# Design review: a minibinder against acylphosphatase

## The starting interface

The starting design is a helical minibinder of 71 residues that sits across a helix and several loops of its target, acylphosphatase.

Target sequence: MYAIISGRVQGVFFRVNTKNKAYELGLTGWVKNRWDGKVEVACEGAKEKIDKMLEWLKKGPKYAKVTNVEHYFDVKEEGFQDFEIVF

Starting design: GGKSPREVLTKEQYEVLLSLYGGEENMYNLEFLKEEARGTKVFIEANPDEDNTELKIAYEAMLKLIKDKEQ

The two are predicted to dock like this:
């Protein structure tokens, strides 16, 4: 899955909580802050776990105000071996 | 440096940061701490009308961890 999260989503520990959620769900991939204030996520794993990640991303961490989650399930698999925060 | 977060932080600072981070792992990563501290400060300054009490505690906690690791 590839997702772009919009709203008040930077500076609120979004990236670290996404990484923690990915580890909980057994997903691999990455998360980063974009220059335009959005958060980007790529994750790979079992479909049911990806669906749970998507539902979590719609809420985000405590101080986040998520207004939109643009997402795509049908993306090329990269074969990620871990889940990383990208700077 | 090399002290644990519990040795560096007050109980309140530790518990606040632990709650926001969802674990201790990233409290040991200097690059991560610096980036999160910068982002938290920007958020506090951009949202002065919000109740930022907890985020200010987290910010000070991150600064203490950074100082300890850079020694």
């Amino acid at each position: 899955m590839y997702a772009i999260i919009s709203g008040r989503v930077q500076g609120v520990f979004f990236r670290v909580n996404t990484k923690n959620k990915a580890y909980e769900l057994g997903l691999t991939g990455w998360v980063k802050n974009r220059w335009d204030g959005k958060v980007e996520v790529a994750c790979e794993g079992a479909k049911e776990k990806i669906d749970k990640m998507l539902e979590w991303l719609k809420k985000g961490p405590k101080y986040a105000k998520v207004t939109n989650v643009e997402h795509y399930f049908d993306v090329k698999e990269e074969g990620f071996q871990d889940f990383e925060i990208v700077f | 440096g090399g002290k644990s977060p519990r040795e560096v932080l007050t109980k309140e600072q530790y518990e606040v940061l632990l709650s926001l981070y969802g674990g201790e792992e990233n409290m040991y990563n200097l690059e991560f701490l610096k980036e999160e501290a910068r982002g938290t400060k920007v958020f506090i300054e951009a949202n002065p009308d919000e109740d930022n009490t907890e985020l200010k505690i987290a910010y000070e906690a991150m600064l203490k961890l950074i100082k300890d690791k850079e020694q």

The binder's L20, Y21, E36, L55 and M62 surround target F13, with L20 and L55 also reaching target Y63. Along binder helix 3, E31, F32 and E35 meet target F87, while F43 lies against target R8, G11 and V12. Binder E25, E36, E50 and E54 form salt bridges with target K19, R15, R8 and K62, respectively.

Every structure and binding effect described here is computed, not measured. Each design is made from, and compared with, the best one so far, called the incumbent. Mutations always refer to the binder.

## Around target F87 and F13

Design 1 combines G23S, at a loop position with no lasting target contact, and E31R, where the glutamate rests against target F87. The pair comes out ahead in the prediction and becomes the incumbent. S23 gains no contact and R31 still meets F87, so the contacts do not explain the improvement, and neither mutation can be credited alone.

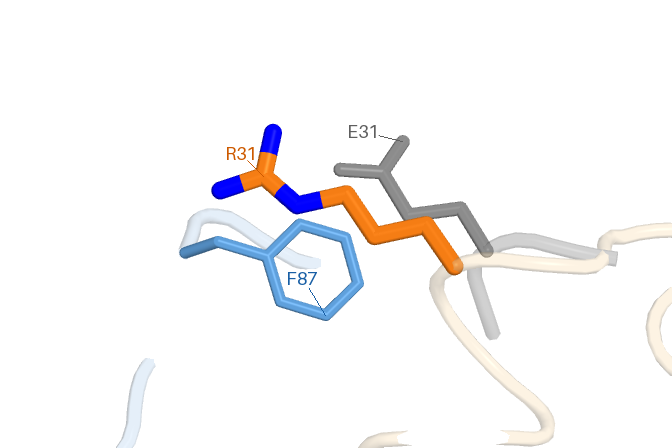
E31R beside target F87, with the old side chain in gray, the new one in orange and the target in blue. Here and below, any dashes link polar atoms that lie close in one sampled model; the text goes by what most predictions agree on, which may be fewer bonds.

Design 2 makes E54D and A58L in helix 4. E54 forms a salt bridge with target K62 and both hydrogen-bonds to and leans on target Y63; A58 only grazes target F13. The prediction puts this design far behind. D54 keeps the salt bridge but loses Y63, and L58 presses against F13. Either the shorter acid or the added bulk could be responsible.

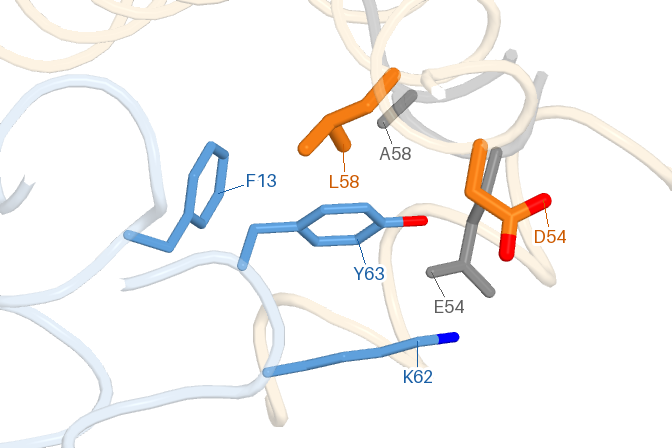
E54D and A58L with target F13, K62 and Y63.

Design 3 makes A58L alone, at the edge of target F13. It is predicted to be very harmful even with E54 intact. Leucine gains contact with F13, but binder M62 loses it, and binder F32 and F43 lose target I85 and G11, respectively. Although other contacts form, the larger side chain probably crowds F13 and shifts the fit.

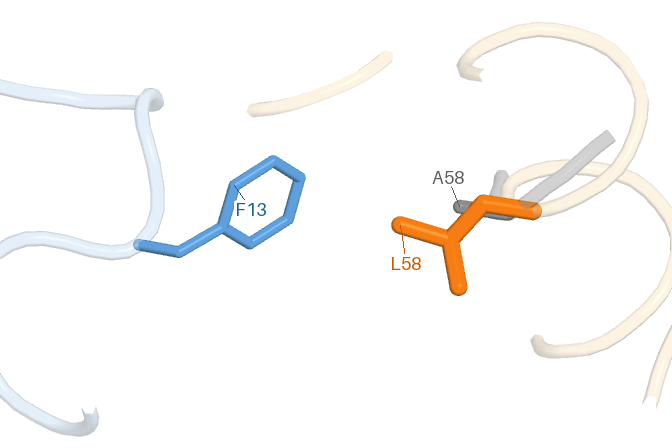
A58L next to target F13.

In design 4, E25L replaces the acid paired with target K19, and R31L replaces the arginine against target F87. Together they are predicted to be harmless, and the incumbent stays. L25 makes no lasting contact, while L31 still meets F87. This suggests that neither the K19 salt bridge nor a positive charge at binder position 31 is essential.

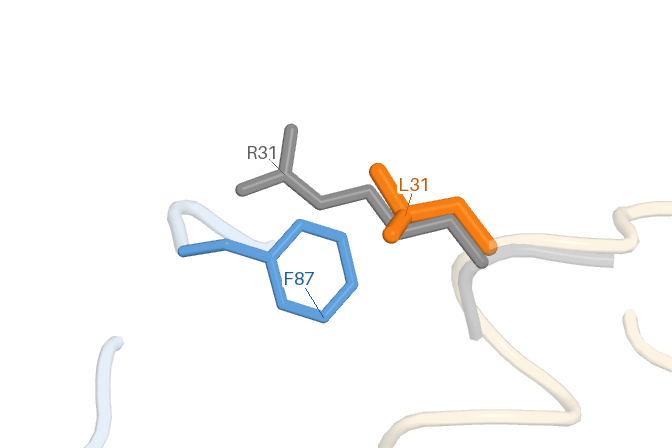
R31L beside target F87.

## The target helix and its surroundings

Design 5 carries L20Y and Y21F. Both original residues touch target F13, L20 also touches target Y63, and they make backbone hydrogen bonds to target N17 and N20, respectively. The design falls behind in the prediction. The new rings preserve those contacts, but binder E54 loses its hydrogen bond to Y63. Tyrosine at position 20 may disturb that neighbourhood, though the two mutations are not separated.

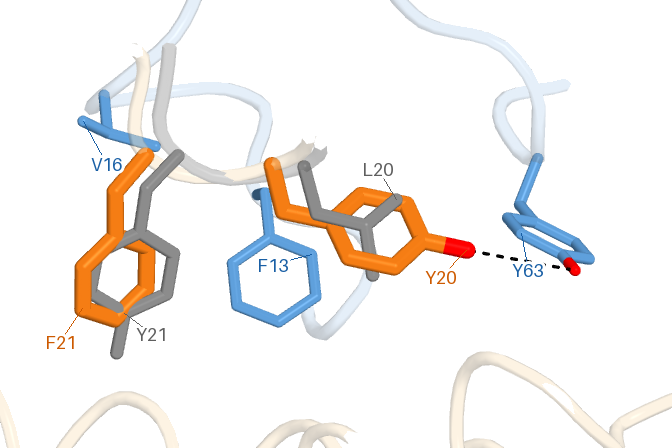
L20Y and Y21F with target F13, V16 and Y63.

Design 6 uses V42A to trim a helix 3 residue that has no persistent contact with the target. It comes out level in the prediction and is not retained. Alanine makes no contact either, consistent with a position outside the interface.

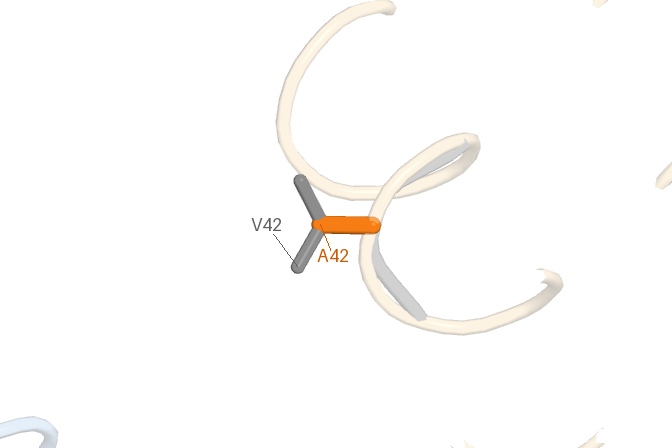
V42A, with no target residue near enough to be drawn.

Design 7 pairs G22K with E54D. G22 just brushes target N20, while E54 holds target K62 and Y63. The combination is predicted to be harmful. K22 settles against N20, but D54 scarcely reaches either of its partners. Aspartate is one methylene shorter than glutamate, so lost reach is a plausible cause, although losing a flexible loop glycine could also matter.

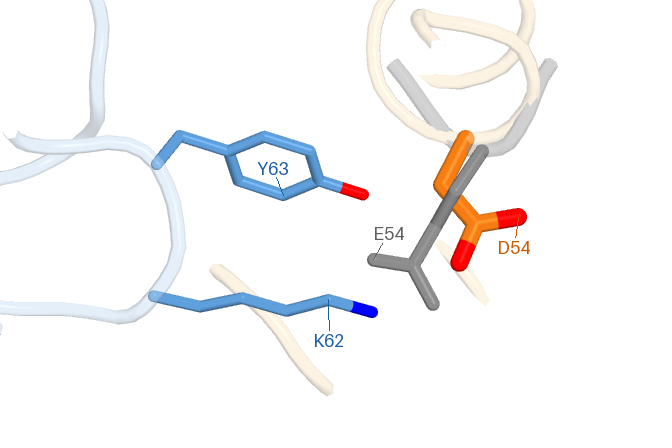
E54D with target K62 and Y63.

Design 8 makes the single mutation E25I, removing the partner of target K19. The prediction shows little change, and E25 stays. Isoleucine finds no stable contact, which strengthens the inference that this salt bridge contributes little, as is common for ion pairs exposed to water.

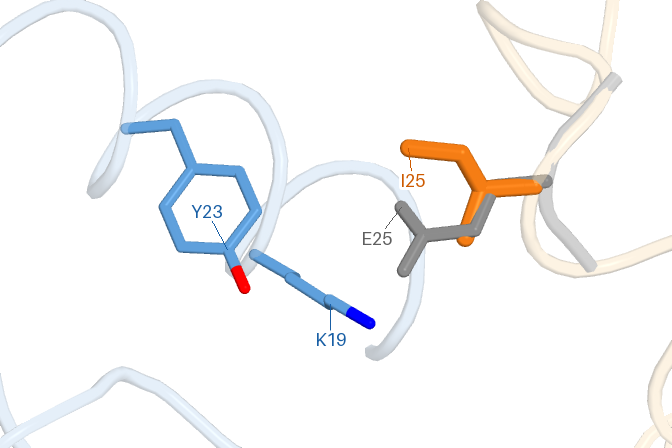
E25I near target K19 and Y23.

Design 9 introduces R31G and E35V. Both old residues lie against target F87, and in the incumbent E35 also pairs with target R15. This design comes out far behind in the prediction. Its placement is too uncertain for new contacts to be read. Glycine and valine are both poor helix formers, so they may weaken helix 3 as well as remove its long contacting side chains.

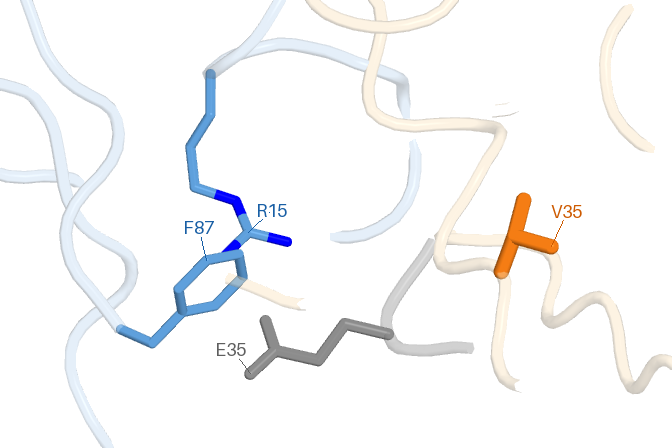
E35V with target R15 and F87, the variant overlaid on the incumbent's pose.

Design 10 enlarges the two helix 1 residues that touch target F13, through L20F and Y21W. The pair is predicted to be helpful and gives the new incumbent. F20 keeps the leucine's contacts, W21 spans target F13 and V16, and both backbone hydrogen bonds persist. Binder E36 and A58 also gain contact with F13, and binder T40 hydrogen-bonds to the backbone of target G11. Fuller coverage of this hydrophobic patch may account for the gain.

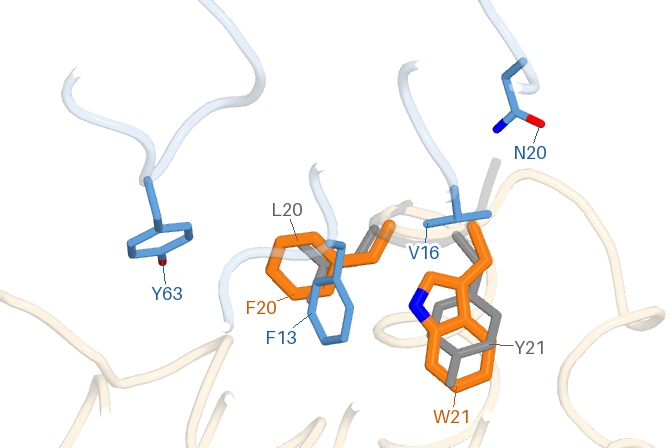
L20F and Y21W with target F13, V16, N20 and Y63.

Design 11 makes E36H, where the glutamate touches target F13 and forms a salt bridge with target R15. The predicted harm is large. Histidine contacts target F13 and F87 but loses the bridge, and several contacts elsewhere disappear, including that of binder F32 with F87. Binder E35 takes up R15 without rescuing the design, suggesting that the exact location of the acid matters.

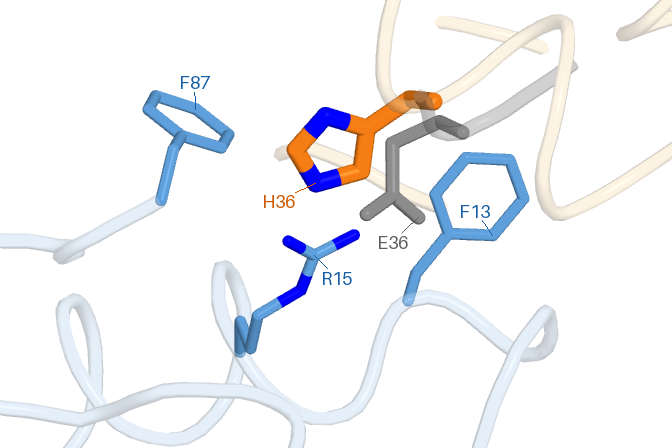
E36H among target F13, R15 and F87.

Design 12 changes helix 2 with E25R and N26I. E25 pairs with target K19, and N26 makes only glancing contact with target V16. The result lands far behind in the prediction. R25 lies against target Y23, I26 meets V16 and K19, and binder E54 loses its hydrogen bond to target Y63. Since removing the acid was tolerated earlier, a positive charge near K19 or the branched side chain at position 26 is a likelier cause.

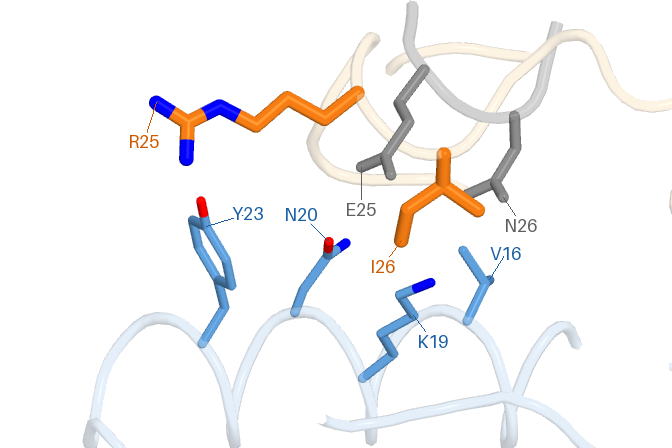
N26I and E25R with target V16, K19, N20 and Y23, the old binder overlaid on the new pose.

## The target loops around F13 and Y63

Design 13 makes A58M, replacing an alanine that now sits directly against target F13. It is predicted to be harmful. Methionine touches F13, but binder F20 loses both that ring and its backbone hydrogen bond to target N17, and picks up target K62. As with leucine, extra bulk at position 58 appears to displace neighbours.

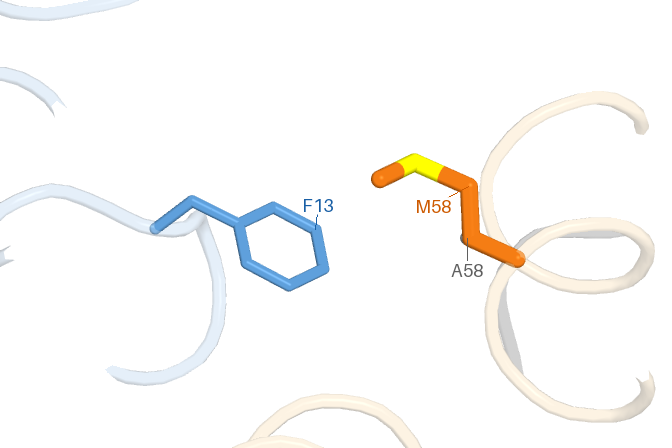
A58M next to target F13.

Design 14 combines E36F with F43I. E36 engages target F13 and R15, while F43 covers target R8, V12 and Y63. The prediction leaves it far behind, with no reliable binding geometry from which to read contacts. Losing the acid would fit the E36H result, but removing the ring at position 43 may contribute too.

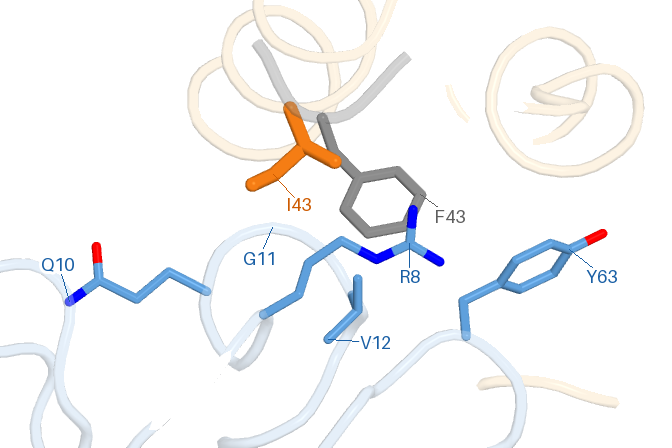
F43I with target R8, Q10, G11, V12 and Y63.

In design 15, F43L replaces that same ring, and D51M changes a loop residue that skims target Y63. Predicted binding comes out behind. Of the ring's three partners, L43 retains only target R8, which M51 touches only lightly. Leucine probably covers too little of this loop, though its effect is not isolated.

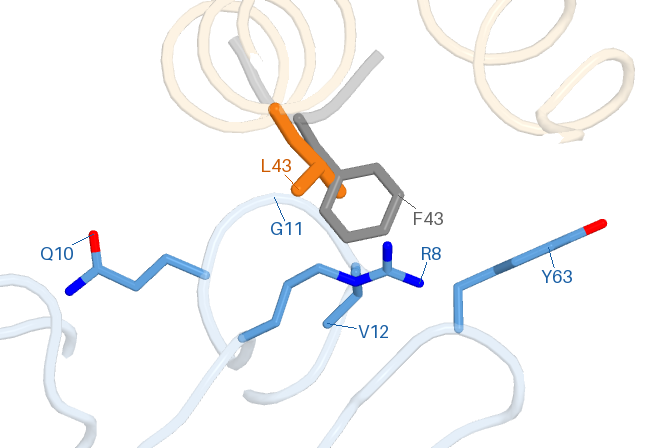
F43L with target R8, Q10, G11, V12 and Y63.

Design 16 makes F20Y, at the ring touching target F13 and Y63, and R31E, restoring the original acid beside target F87. The pair is predicted to be very harmful. Both positions keep their contacts, but binder E25 loses target K19 and binder T40 loses target G11. A poorly accommodated hydroxyl would agree with design 5, and an unfavourable negative charge with design 1; either or both may apply.

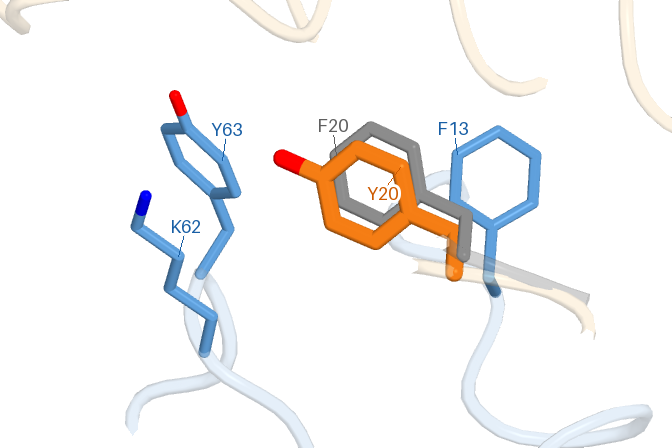
F20Y with target F13, K62 and Y63.

Design 17 makes F20L, returning the residue against target F13 and Y63 to leucine while keeping W21. It comes out ahead in the prediction and becomes the incumbent. L20 retains F13 and the backbone hydrogen bond to target N17 but gives up Y63, and binder T40 and A58 lose their contacts. These losses do not explain the gain, though leucine may fit more easily beside tryptophan. The design differs from design 1 only by Y21W, which points to tryptophan as the useful part of design 10.

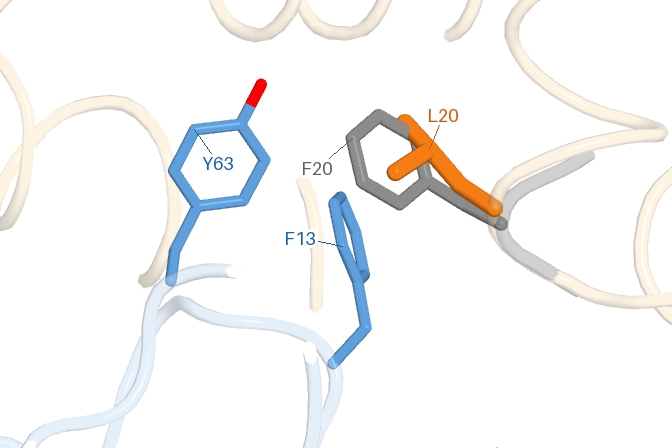
F20L with target F13 and Y63.

Design 18 carries F43Y and L55F. F43 now rests on target R8, G11 and V12, and L55 on target F13 and Y63. In the prediction it drops far behind. Y43 adds a hydrogen bond to R8 and F55 adds contact with V12, while binder E50 loses a salt bridge to target K65. Crowding near F13 or the cost of burying a hydroxyl may outweigh the additions.

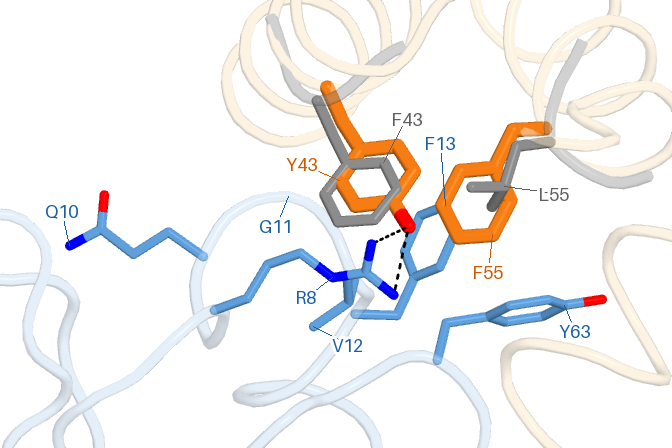
F43Y and L55F with target R8, Q10, G11, V12, F13 and Y63.

Design 19 makes R31K, against target F87, and D51N, at the fringe of target Y63. These mutations are predicted to be harmless, with no clear gain, and are not carried forward. Both new residues reproduce the old contacts, as might be expected from side chains of similar reach.

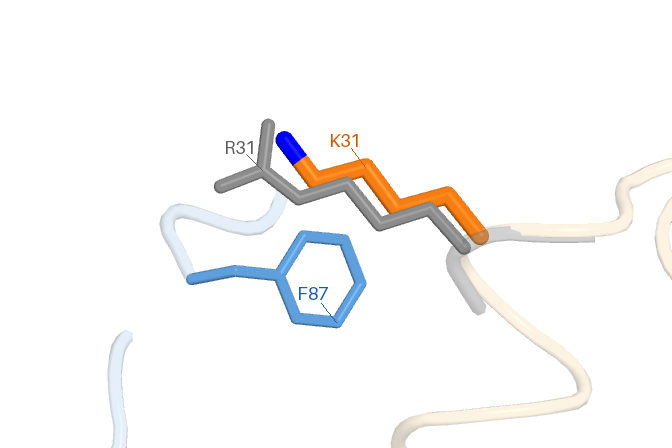
R31K beside target F87.

## The interface as a whole

Design 17 is the best overall. It carries Y21W, G23S and E31R and comes out far ahead of the starting design in the prediction, with a confidently modelled interface.

Final design: GGKSPREVLTKEQYEVLLSLWGSEENMYNLRFLKEEARGTKVFIEANPDEDNTELKIAYEAMLKLIKDKEQ

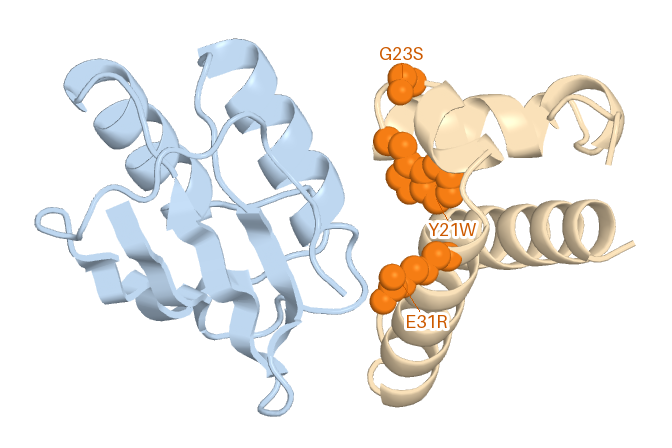
The final complex, with the target in pale blue, the binder in pale orange and the side chains changed by Y21W, G23S and E31R as orange spheres.

The predictions favor a close hydrophobic enclosure of target F13, built from binder L20, W21, L55 and M62. Tryptophan at position 21, which also reaches target V16, is the best-supported improvement. Added bulk nearby fares less well: position 58 prefers alanine to leucine or methionine, and position 20 prefers leucine to phenylalanine. Binder F43 covers target R8, G11 and V12, and every design replacing it falls behind, though always with a second mutation present. Binder F32, never varied, spans target V16, I85 and F87.

Around this core, the predictions favor glutamate at binder position 36 for target R15 and, less certainly, at position 54 for target K62 and Y63. Binder N47 and E50 add untested polar contacts to target R8, with E50 also reaching target K65. There is more latitude at binder position 25, which accepts leucine or isoleucine, and at position 31, where arginine, lysine and leucine all serve against target F87. The clearest things to avoid are enlarging A58 and replacing E36. Paired mutations also argue for caution with tyrosine at position 20, aspartate at 54, phenylalanine at 55, E25R together with N26I, and poor helix formers at 31 and 35.